Biochemist: The target is bacterial large ribosomal subunit protein uL24: MGARLKRNDKVVVLRGRDRGATGDVLRVLEGGRVIVSGVNLVKRHQSGQRFTESGIIEREAPIDASNVMLVDPKTDKPTRVRSGRDKDDKRVRIAAKSGSVLD

The starting nanobody is: EVQLVESGGGLVQPGGSLRLSCAASGFSSFLHFTSWVRQAPGKGLEWIGRISALGTTDYNPSLKSLVTISRDNSKNTLYLQMNSLRAEDTATYYCARQFNLYFIFEYWGQGTTVTVSS

Here is the predicted structure of the unmutated complex.
Amino acid sequence: MGARLKRNDKVVVLRGRDRGATGDVLRVLEGGRVIVSGVNLVKRHQSGQRFTESGIIEREAPIDASNVMLVDPKTDKPTRVRSGRDKDDKRVRIAAKSGSVLD
Amino acid sequence: EVQLVESGGGLVQPGGSLRLSCAASGFSSFLHFTSWVRQAPGKGLEWIGRISALGTTDYNPSLKSLVTISRDNSKNTLYLQMNSLRAEDTATYYCARQFNLYFIFEYWGQGTTVTVSS
């Protein structure tokens, strides 16, 4: 079982319509979903009652976290993540291939 | 600053082959979609293809049999291999950083000119 994604992790989309897209995690949602910057943009109608401008805006919609993989900030490559402990016995996330501490 | 610099253009005979390069700086090109786009004299822009962060490629169906996009991550450089060139392939060739799967190109190179002529 890999470690969970966190806000500001850089990820790459592994499958689906956005396969190959990259972005930063903006929000981690319940049910194993995430919102990723620049990924899964959908159009939403905006009410014109209180806006000087009306129209359709694009916003990131949630995607399943199982469809993304963390990009190791040290190597800039996708990596699986494992749990580990630091010298103070605090839980940390570790990039599986590089061994880099992600936290 | 983000920069893209194309090179490798020139004069080539019909039926010939040519490899163009796109040297990227100021960002890791292998974390983005990067596209090749061309513009023939007097014509609009024609998208050729792209390569993703996963290394997957996607091509304009009309050009797919003639081109191959590759990347050398150690050099932060992309390549466009073109084969069986025809006079209609005469164009200025650009590389551009694409915003994910959207046809929005935020950064462009200066272009390199390919002329296919006898």

Structural biologist: All structures and outcomes here come from predictions, not from measurements.

Biochemist: Numbering each chain sequentially, what do S52→N and T56→E do together in the binder's CDR2?

Structural biologist: They are predicted to stabilize the complex greatly, and this design becomes the current lead. T56 only grazes target R19, whereas the longer, negatively charged E56 lies against it and forms a salt bridge. N52 rests on target G20, as the serine does, and binder A53 gains a backbone-to-backbone hydrogen bond with that glycine. Since the substitutions arrive together, neither can take the credit alone.

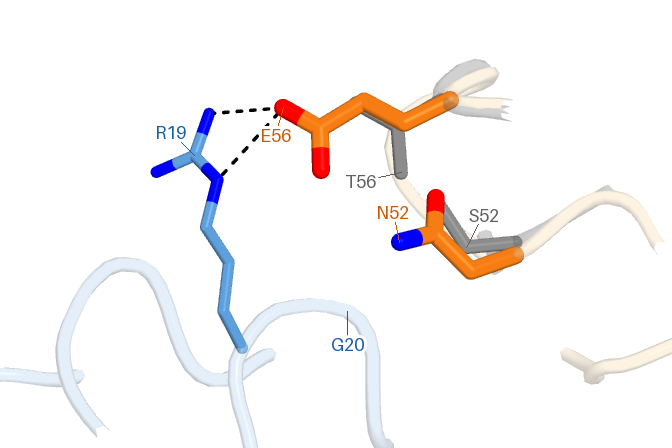
S52→N and T56→E beside target R19 and G20, with old side chains in gray, new ones in orange and target residues in blue. Only one of the repeated predictions is pictured each time, with dashes for its possible hydrogen bonds; some don't hold up in repeat predictions, and the text doesn't count them.

Biochemist: What about Y102→R in CDR3?

Structural biologist: The modelled interaction gets much weaker, so Y102 stays. The tyrosine leans on target L41 and hydrogen-bonds to its backbone and to target D18. Arginine trades all that for a salt bridge with target E58, and binder F99 loses its hold on target G38 and L41. A new charge pair apparently cannot replace the packing around this aromatic ring.

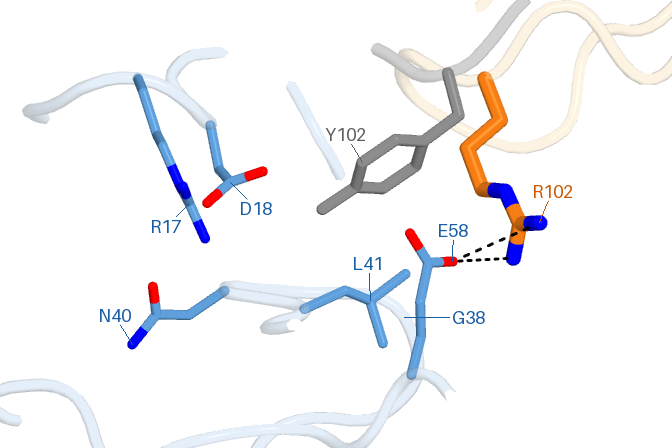
Y102→R with target residues including D18, G38, L41 and E58.

Biochemist: How does L54→I in CDR2 fare?

Structural biologist: It is inferior by the score, and the lead keeps leucine. L54 reaches target V12, L14, R19 and G20, while isoleucine retains only R19 and G20. The isomers are similarly hydrophobic, but isoleucine branches closer to the backbone, which probably keeps it from fitting against the nonpolar V12 and L14.

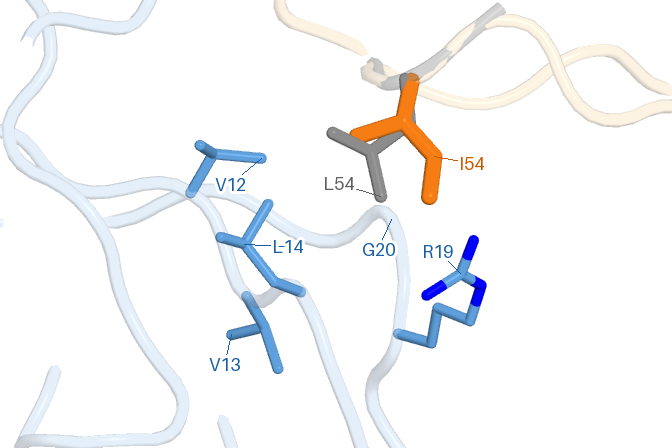
L54→I with target V12, V13, L14, R19 and G20.

Biochemist: And N52→D, in the same loop?

Structural biologist: Predicted binding is far weaker, so the substitution is dropped. N52 sits against target G20, but the aspartate design has no reliable placement from which to read contacts. The side chains are nearly the same shape, suggesting that a negative charge is costly so close to the target backbone.

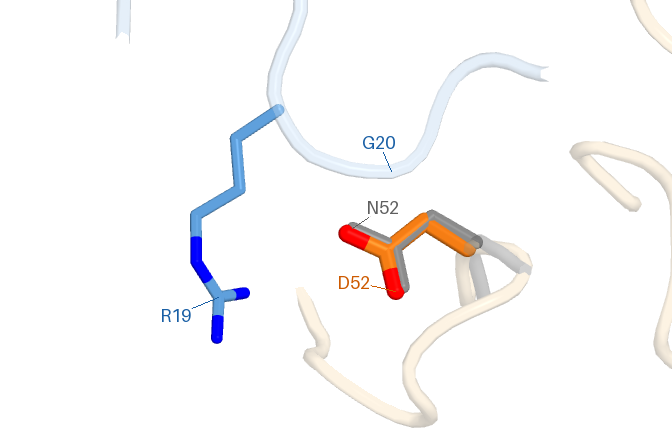
N52→D beside target R19 and G20.

Biochemist: What happens when N52→Q is paired with F99→W in CDR3?

Structural biologist: The pair is predicted to destabilize the complex severely, and neither is kept. In the lead, N52 meets target G20 and F99 lies against target G38 and L41. With both enlarged, the binder's position becomes uncertain. Either could crowd its site, and this design cannot separate their effects.

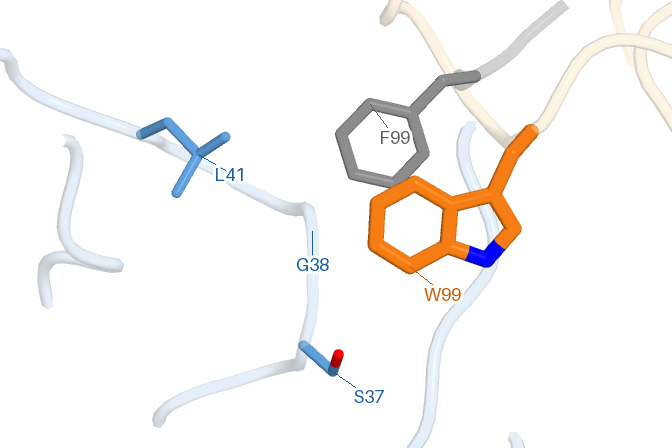
F99→W with target S37, G38 and L41.

Biochemist: What does N100→G do in CDR3?

Structural biologist: The modelled interaction gets far weaker, and N100 remains. The asparagine touches target A21 and hydrogen-bonds to the backbone of target T22 and G38. Glycine has no side chain to make those bonds and may also loosen the loop. That is an inference, since no dependable bound arrangement emerges.

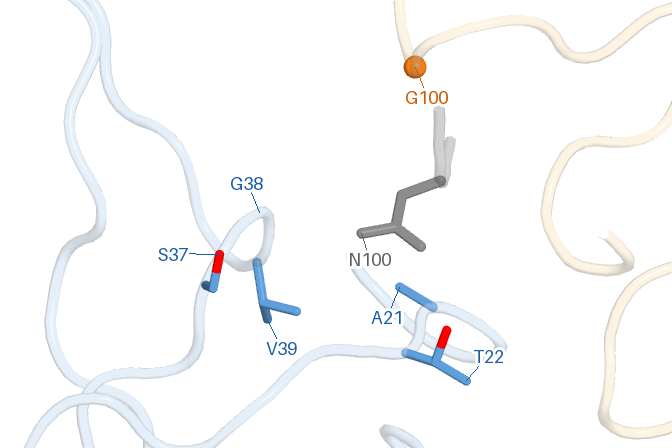
N100→G laid onto the earlier design's pose, with target A21, T22, S37, G38 and V39.

Biochemist: Over in CDR1, what comes of F33→Y?

Structural biologist: Predicted binding is about the same, so the lead keeps F33. Both rings cover target G20 and A21, and the tyrosine adds a hydrogen bond to the backbone of target R19. That bond may merely repay the cost of taking the hydroxyl out of water.

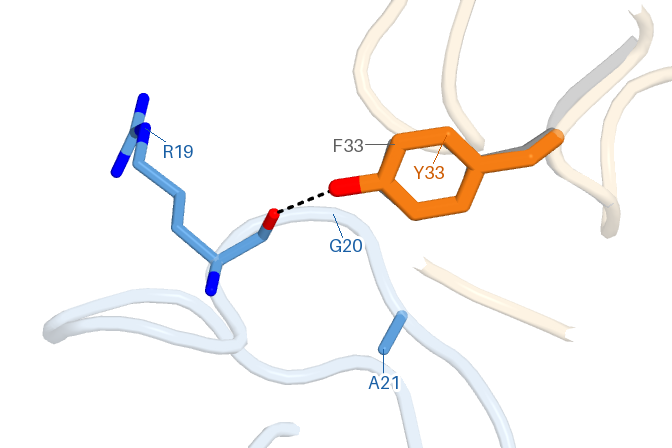
F33→Y beside target R19, G20 and A21.

Biochemist: How about N100→M in CDR3?

Structural biologist: It is far inferior by the score and is set aside. The binder cannot be placed with confidence, but methionine lacks the amide with which N100 bonds to the backbone of target T22 and G38. Taken with the glycine result, this suggests the site needs hydrogen bonding that hydrophobic bulk cannot supply.

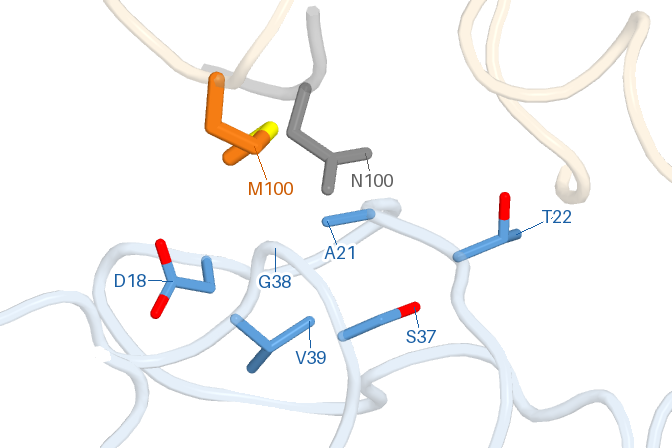
N100→M with target residues including A21, T22 and G38.

Biochemist: What is the effect of F30→S in CDR1?

Structural biologist: Predicted binding is stronger, making this the current lead. F30 presses against target D76, whereas serine hardly reaches it, and binder S28 also loses its packing against D76. Lost contacts do not readily explain a gain. Possibly a small polar residue is a better neighbour for a carboxylate than a greasy ring that screens it from water.

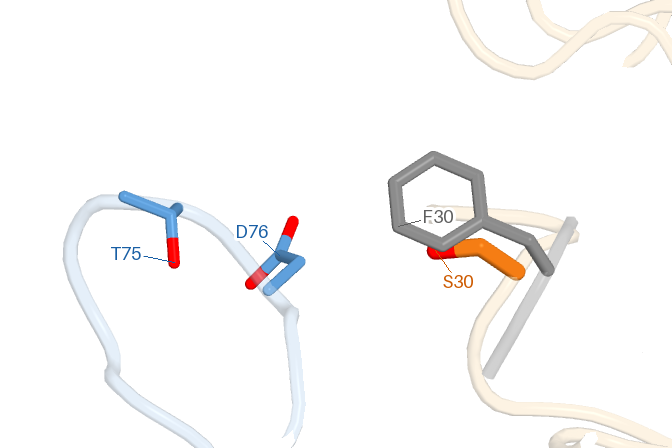
F30→S near target T75 and D76.

Biochemist: And T34→M, further along CDR1?

Structural biologist: The modelled interaction is essentially unchanged, and T34 stays. Neither side chain makes a lasting contact with the target, which probably explains the tolerance. Binder L31 slips away from target V71 without evident cost.

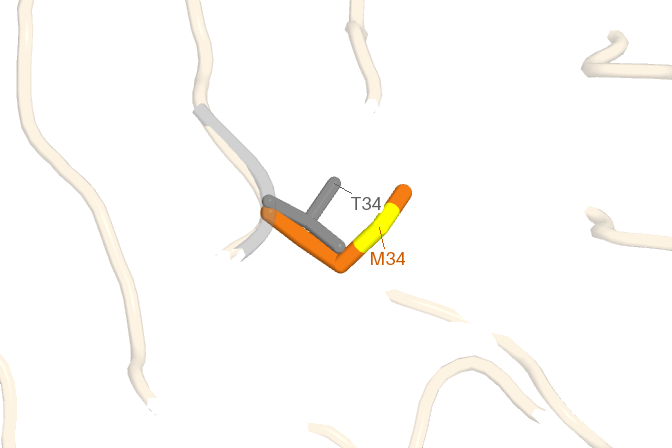
T34→M, with no target residue close enough to be drawn.

Biochemist: What about combining S30→I in CDR1 with L101→F in CDR3?

Structural biologist: Predicted binding is much weaker, so the lead stands. There, S30 just brushes target D76 and L101 rests against target D18, but the new design has no trustworthy docking arrangement. Both substitutions put more hydrophobic bulk near an acidic residue, and either or both could be responsible.

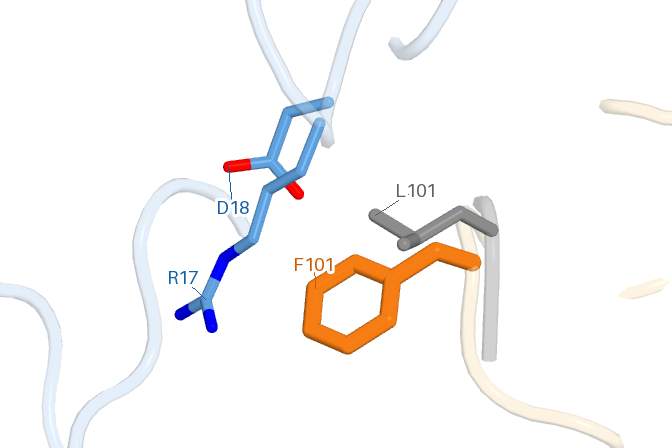
L101→F beside target R17 and D18.

Biochemist: How does L101→V do by itself?

Structural biologist: It is predicted to stabilize the complex, and this design takes over as the current lead. Valine keeps leucine's contact with target D18, while binder L31 loses touch with target V71, so the contacts offer no clear reason. The shorter, branched side chain might fit more easily or steady CDR3.

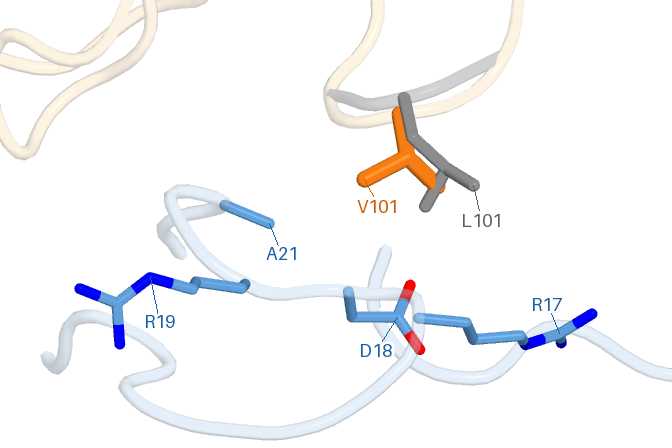
L101→V with target R17, D18, R19 and A21.

Biochemist: Back in CDR2, what follows from L54→T?

Structural biologist: The modelled interaction gets much weaker, and leucine is retained. L54 spans target V12, L14, R19 and G20, while the threonine design settles into no convincing position. Threonine branches early, like isoleucine, and is also shorter and polar. Both results point to a need for leucine's shape and nonpolar reach.

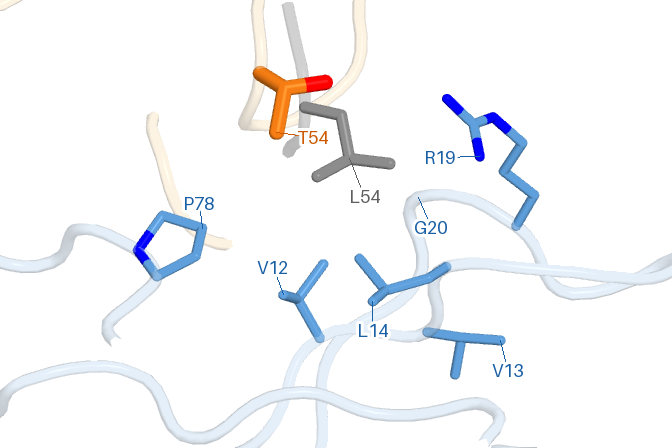
L54→T laid onto the earlier design's pose, with target residues including V12, L14, R19 and G20.

Biochemist: What does Q98→E do near the start of CDR3?

Structural biologist: It is predicted to destabilize the complex greatly, so Q98 stays. Neither residue consistently touches the target, yet the neighbours change. Binder F99 loses target G38, and binder N100 loses both its contact with target A21 and its hydrogen bond to the target's T22 backbone. Binder L31 gains packing against T22, which does not compensate. The added charge may disturb how CDR3 presents its side chains.

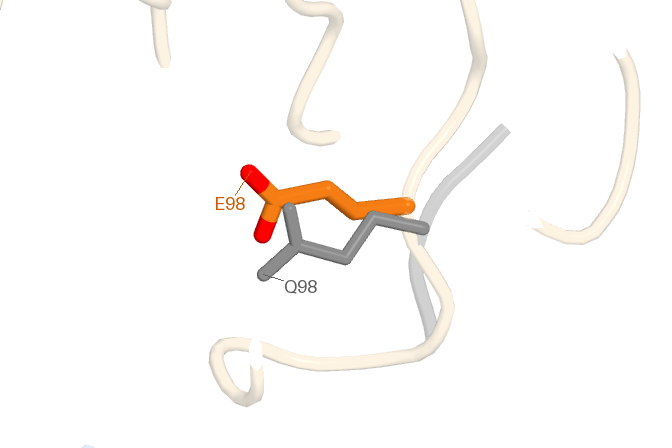
Q98→E, with no target residue near enough to be shown.

Biochemist: And E56→I in CDR2?

Structural biologist: It is about level by the score, and the lead keeps E56. Isoleucine still lies along target R19 but cannot form the salt bridge. Meanwhile, binder N52 gains a hydrogen bond to the R19 backbone, and binder L54 loses its R19 contact. The salt bridge thus seems dispensable, perhaps because packing and the new bond make up for it.

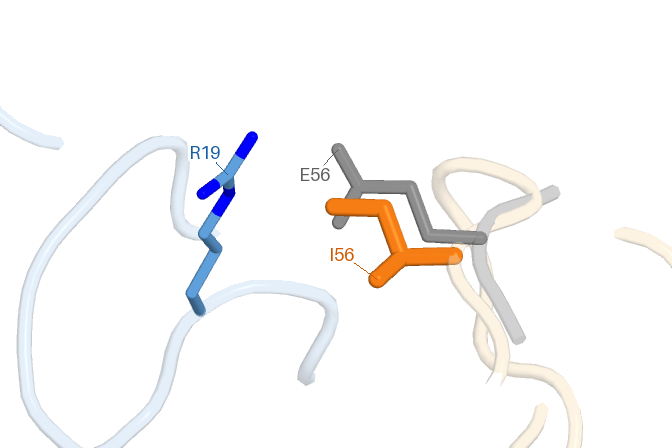
E56→I beside target R19.

Biochemist: How does F99→Y in CDR3 compare?

Structural biologist: Predicted binding holds roughly steady, so F99 remains. Phenylalanine touches target G38 and L41, and tyrosine keeps only G38. An aromatic ring of about this size appears sufficient, with no evident benefit from the hydroxyl.

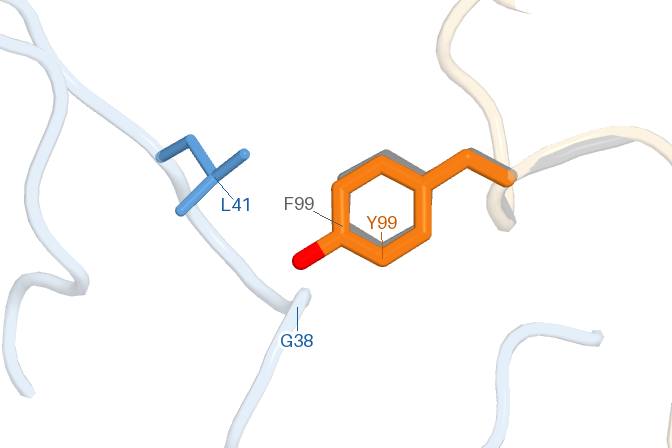
F99→Y with target G38 and L41.

Biochemist: Which design comes out best overall?

Structural biologist: The one carrying F30→S, S52→N, T56→E and L101→V. Its predicted binding is far stronger than the starting nanobody's, and its interface is modelled with confidence.

Its sequence is: EVQLVESGGGLVQPGGSLRLSCAASGFSSSLHFTSWVRQAPGKGLEWIGRINALGETDYNPSLKSLVTISRDNSKNTLYLQMNSLRAEDTATYYCARQFNVYFIFEYWGQGTTVTVSS

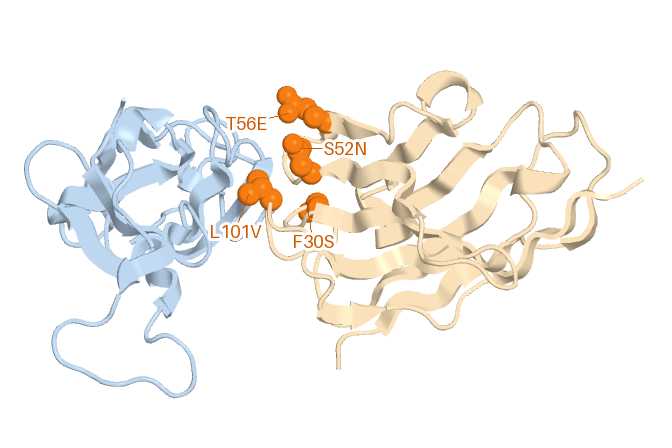
The whole final complex, with the target in pale blue, the binder in pale orange and side chains that differ from the start as orange spheres.

Biochemist: So what does this target want from a binder?

Structural biologist: The predictions favor close packing and hydrogen bonds to the target's backbone, chiefly along D18 to T22 and at G38 and L41. In CDR2, that means leucine at 54 to reach target V12 and L14, and a compact, neutral asparagine at 52, beside the backbone bond from binder A53 to target G20. Position 56 can meet target R19 with either glutamate or isoleucine.

In CDR3, they favor asparagine at 100 for the backbone of target T22 and G38, tyrosine at 102 for target L41, and valine over leucine at 101 beside target D18. Phenylalanine or tyrosine serves at 99, and likewise at 33 in CDR1. That loop does better with serine than phenylalanine at 30, while its S28 hydrogen-bonds to target D76 and its L31 backbone to target T22.

The changes to avoid in the binder are negative charge at 52 or 98, early branching at 54, loss of the amide at 100 and arginine at 102. Added bulk at 52 and 99, or at 30 and 101, is also disfavored, though that evidence comes from paired substitutions. An extra hydrogen bond or salt bridge does not by itself promise stronger predicted binding, especially when it displaces existing packing.